The site on this TonB C-terminal domain-containing protein posed a mixed chemical problem. An exposed strand edge offered backbone hydrogen bonds, while the helix beside it interspersed nonpolar side chains with polar and charged ones. The binder was a nanobody, numbered here sequentially, as is the target. All structures and all shifts in binding came from computation, and none was measured.

Target sequence: MRARQCLCAAGLVLLAGCAHGSSSSAKASARQAVVEAKLPELQSCWSELPADQRTRAGSLLFAVDIRRNGAVDWVTLEVDELGVPALSACAVRRIKRWRFPEDRRQTIQFGVGFAP

Starting nanobody: EVQLVESGGGLVQAGDSLRLSCTASGRTSGIQVAAWFRQAPGKEREFVSVIVLVLGSTDYADSVRGRFSISADSAKNTVYLQMNSLKPEDTAVYYCAVASFFLFDLTSSESGYSHWGQGTQVTVSS

At the start, the binder's CDR3 paired with the target strand from Q109 to G113 and laid side chains against the helix from A28 to L39. CDR1 and CDR2 added contacts on the target's strands.

## Round 1: positions 103 and 112

Two CDR3 replacements, L to N at position 103 and G to R at position 112, were predicted to weaken binding. Binder L103 had rested against target R31, Q32, V35 and F110, whereas binder G112 only grazed target Q32. The variant could not be placed reliably. Lost nonpolar packing was a plausible cause, though the replacements were not tested separately.

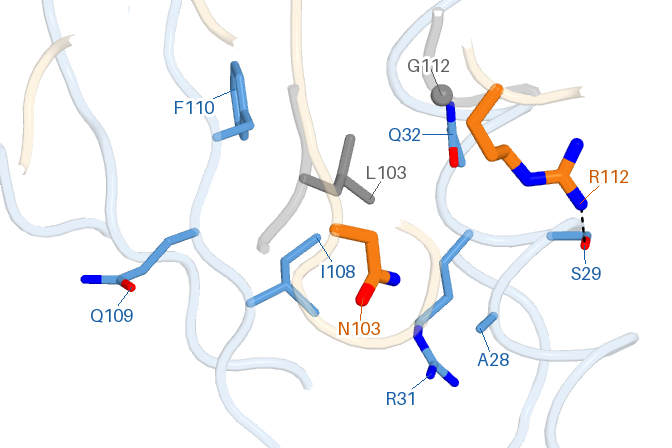
L to N at position 103 and G to R at position 112, with old side chains gray, new ones orange and target residues, including R31, Q32 and F110, blue. Throughout, dashed lines are the polar contacts of just the one model drawn; the text counts only contacts that most of the models share.

## Round 2: position 104

F to Q at position 104, in CDR3, left predicted affinity about the same and was not kept. Glutamine preserved the backbone hydrogen bond to target Q109 but lost the ring's packing against it, while binder F101 gained contact with target F110. The ring therefore seemed dispensable.

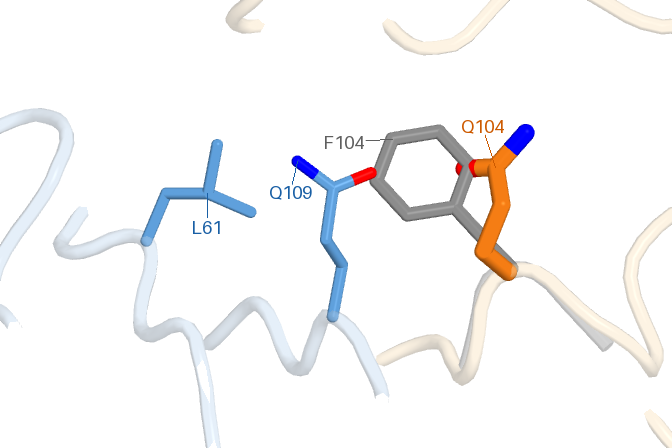
F to Q at position 104, with target L61 and Q109.

## Round 3: position 103

With L to R at position 103, predicted affinity decreased. No dependable binding arrangement emerged. Leucine had fitted between the target's helix and strand, and a long cationic side chain probably suited neither the nonpolar V35 and F110 there nor the positive R31.

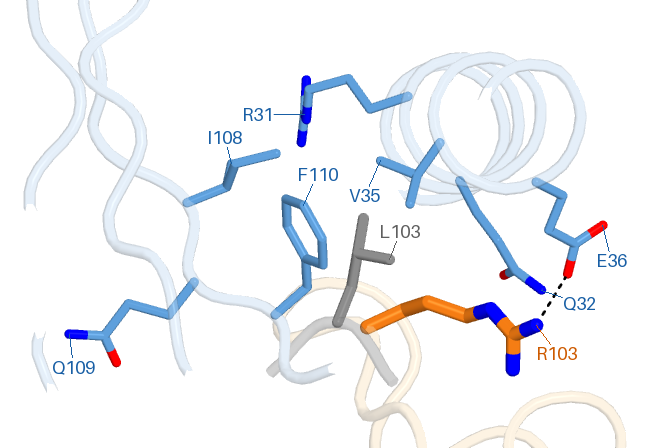
L to R at position 103, with target R31, Q32, V35 and F110.

## Round 4: position 29

S to W at position 29, in CDR1, came out roughly level in the prediction and was set aside. Serine had only brushed target A57 and A115. Tryptophan settled against A115, but binder Q32 lost its packing with target G113, so the gain and loss may have cancelled.

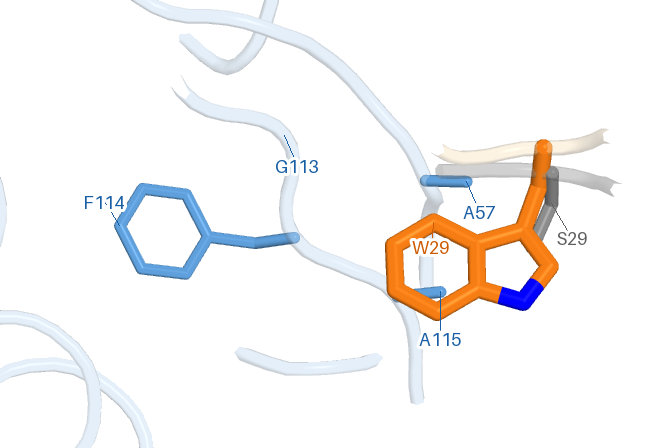
S to W at position 29, with target A57, G113 and A115.

## Round 5: position 108

S to T at position 108, in CDR3, was predicted to strengthen binding, and this variant became the best design so far. Neither residue touched the target consistently, so the contacts did not explain the gain. Threonine's branched side chain may have influenced the loop's shape.

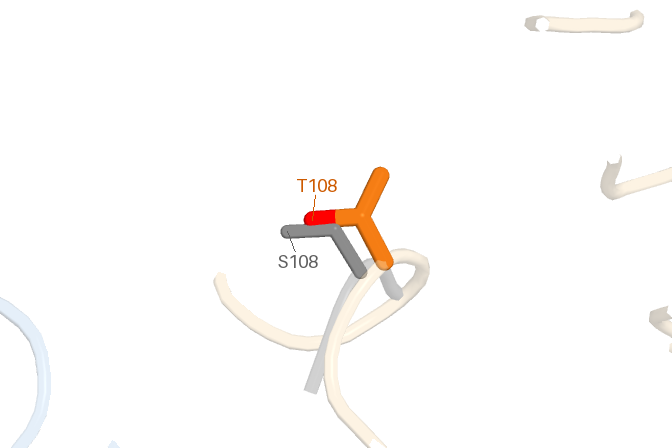
S to T at position 108, with no target residue near enough to draw.

## Round 6: position 101

F to S at position 101, in CDR3, came out far behind the best design so far in the prediction. The ring had spanned target Q32, V35, E36 and L39 on the helix and V112 on the strand. With serine, the model found no convincing complex, presumably because a small polar residue left that surface uncovered.

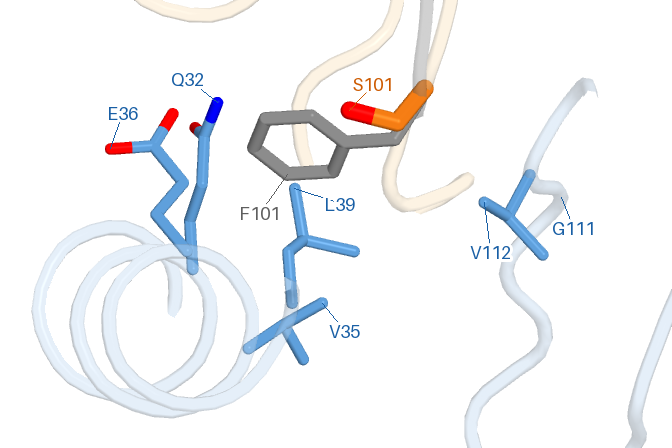
F to S at position 101, with target V35, E36, L39 and V112.

## Round 7: positions 102 and 104

F to V at position 102 and F to H at position 104, both in CDR3, made the nanobody much less likely to bind, by the model. Binder F102 had lain against target L61 and G111, and the two positions had formed backbone hydrogen bonds with target G111 and Q109, respectively. The variant's placement was uncertain. Since position 104 had tolerated glutamine, suspicion fell on the shorter valine, although histidine could not be cleared.

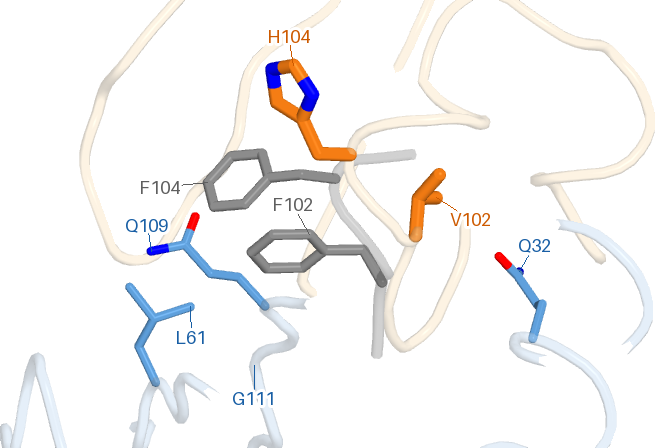
F to V at position 102 and F to H at position 104, with target L61, Q109 and G111.

## Round 8: positions 105 and 106

After D to Y at position 105 and L to G at position 106, in CDR3, predicted affinity decreased sharply. Binder D105 had formed a salt bridge with target R31, and binder L106 had covered target A28 and Q32. No reliable complex was modelled. The loss of the charge, of the nonpolar side chain, or of both could have been responsible.

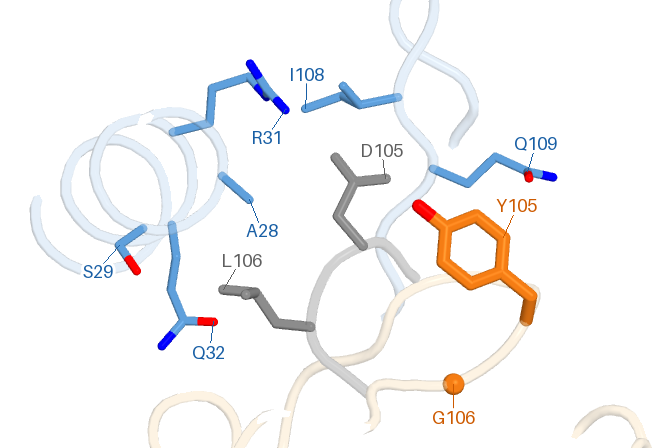
D to Y at position 105 and L to G at position 106, overlaid on the earlier design's pose, with target A28, R31 and Q32.

## Round 9: position 100

S to D at position 100, in CDR3, made little difference to predicted binding and was not retained. In the best design so far, serine only skimmed target G111, V112 and G113. Aspartate made a backbone hydrogen bond with G113, but serine had done so in the starting design, so the bond did not require the new side chain.

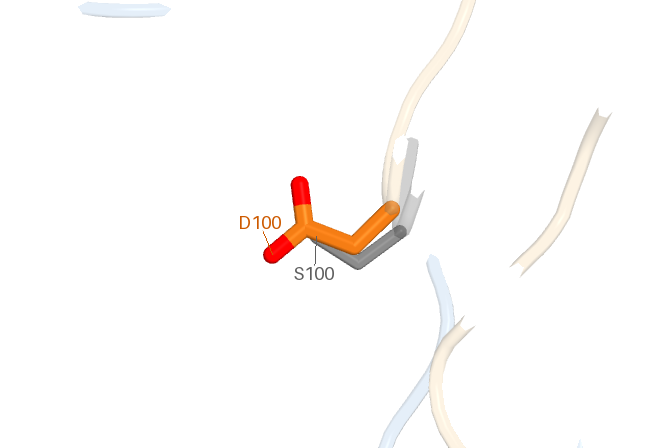
S to D at position 100, with no target residue within drawing range.

## Round 10: positions 29 and 101

S to Y at position 29 and F to A at position 101 together came out behind in the prediction. Tyrosine reached target Q43 and made a backbone hydrogen bond with target F114, but alanine kept only target L39 from the ring's broad footprint. Binder F102 also lost contact with target L61, and binder S111 lost its hydrogen bond to target Q32. The new CDR1 contacts apparently could not offset the losses in CDR3.

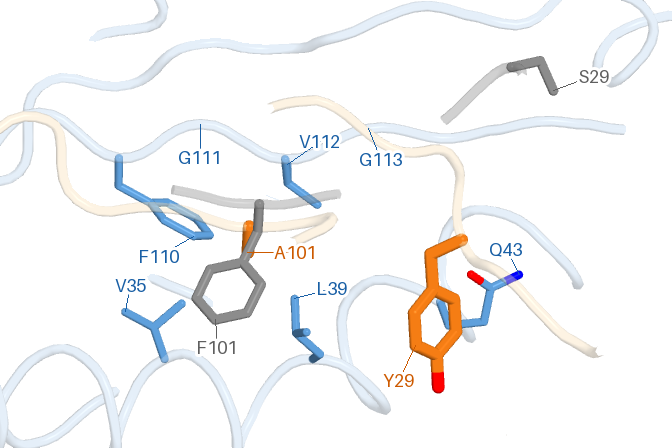
S to Y at position 29 and F to A at position 101, with target V35, L39 and Q43.

## Round 11: position 100

S to R at position 100 was predicted to weaken binding. Serine's marginal contacts gave way to the same backbone hydrogen bond with target G113 that aspartate had made, so the contacts did not account for the decline. Arginine's bulk or positive charge may have been unfavorable here.

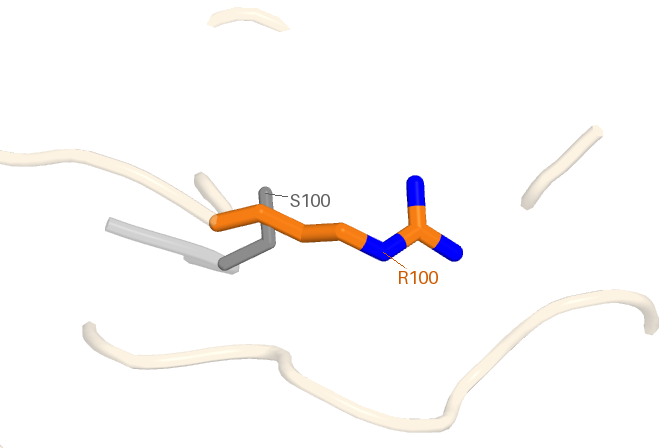
S to R at position 100, with no target residue close enough to show.

## Round 12: positions 102 and 105

F to Y at position 102 with D to L at position 105 greatly decreased predicted affinity. The model could no longer position the nanobody with confidence. Tyrosine added a hydroxyl to a ring that had faced target L61, and leucine could not form the salt bridge to target R31. As in round 8, removing binder D105 accompanied a large loss, but its share was unresolved.

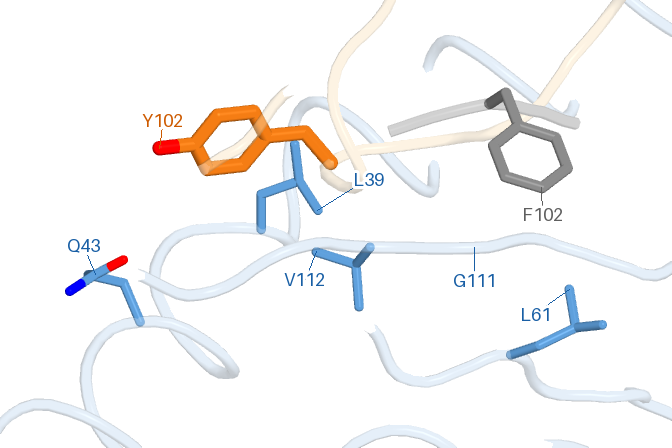
F to Y at position 102, overlaid on the earlier design's pose, with target L61, G111 and V112.

## Round 13: positions 54 and 103

V to A at position 54, in CDR2, and L to D at position 103 left the design far less likely to bind, by the model. Valine had contacted target S59, V79 and E81, and the variant had no well-defined placement. Aspartate brought charge to leucine's place beside target V35 and F110, a likely penalty given rounds 1 and 3, though shortening the valine may have contributed.

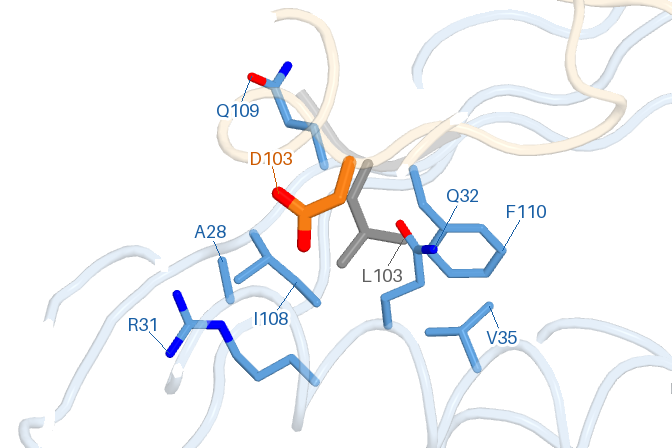
L to D at position 103, overlaid on the earlier design's pose, with target R31, V35 and F110.

## Round 14: positions 57 and 104

S to T at position 57, in CDR2, and F to Y at position 104 came out ahead in the prediction, joining T108 in the best design so far. Position 57 had no persistent target contact before or after. Tyrosine kept the backbone hydrogen bond and packing with target Q109, and binder L103 gained contact with target I108. The loop may have seated more closely, but neither replacement could be credited alone.

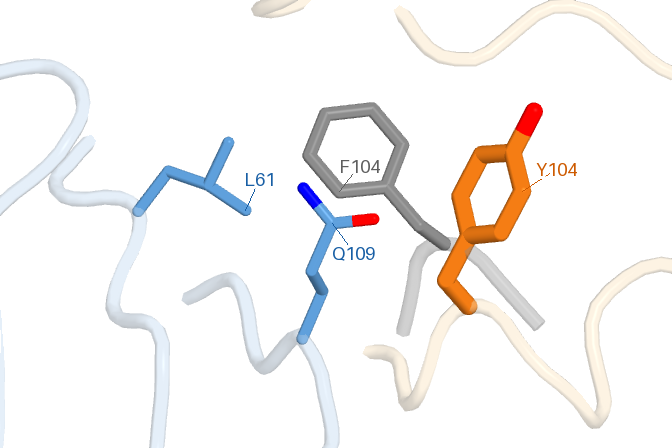
F to Y at position 104, with target L61 and Q109.

## Round 15: positions 29 and 102

S to A at position 29 and F to D at position 102 were predicted to weaken binding severely. No trustworthy complex resulted. Binder S29 had scarcely reached the target, and its position had tolerated tryptophan. The likelier cause was therefore the exchange of a ring against target L61 and G111 for a carboxylate, which is costly to bury.

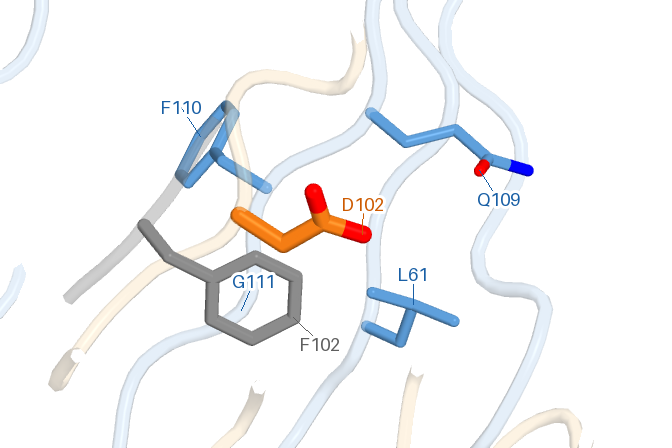
F to D at position 102, with target L61, Q109 and G111.

## Round 16: positions 101 and 106

With F to W at position 101 and L to M at position 106, predicted affinity increased greatly, and both were kept. Tryptophan met the same target residues as phenylalanine: Q32, V35, E36, L39, F110 and V112. Methionine retained target A28 and Q32 and added S29, while binder S111 lost its hydrogen bonds to target S29 and Q32. Fuller coverage of the helix may have outweighed those losses, though the contribution of each replacement was unknown.

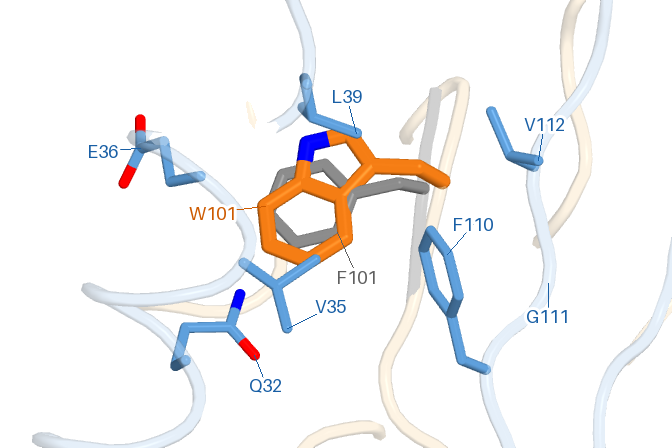
F to W at position 101, with target Q32, V35, L39 and F110.

## The resulting design

The round 16 variant was the best overall, far ahead of the start in the prediction. It carried T57, W101, Y104, M106 and T108.

Final nanobody: EVQLVESGGGLVQAGDSLRLSCTASGRTSGIQVAAWFRQAPGKEREFVSVIVLVLGTTDYADSVRGRFSISADSAKNTVYLQMNSLKPEDTAVYYCAVASWFLYDMTTSESGYSHWGQGTQVTVSS

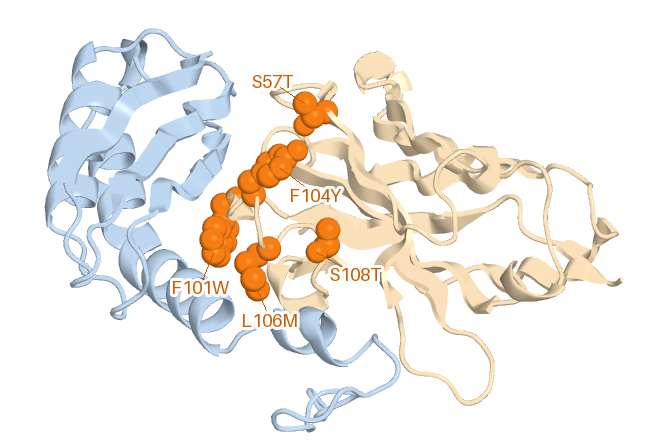
The whole final complex, with the target pale blue, the binder pale orange and side chains that differ from the start as orange spheres.

## What the predictions favored

The predictions favored a CDR3 that paired its backbone with the target strand at binder positions 100, 102 and 104 while covering the helix with nonpolar side chains. That meant a large aromatic at 101, phenylalanine at 102 against target L61, leucine at 103, and methionine or leucine at 106. Aspartate at 105, opposite target R31, appeared worth preserving, although positions 102, 105 and 106 were changed only in pairs. Binder Q32, V54 and L55 supplied supporting contacts.

Binder positions 29 and 104 were more permissive, and threonine at 108 helped in the model without steady target contact. The predictions disfavored small residues at 101, polar or charged ones at 103, arginine at 100, and every variant that gave up F102 or D105.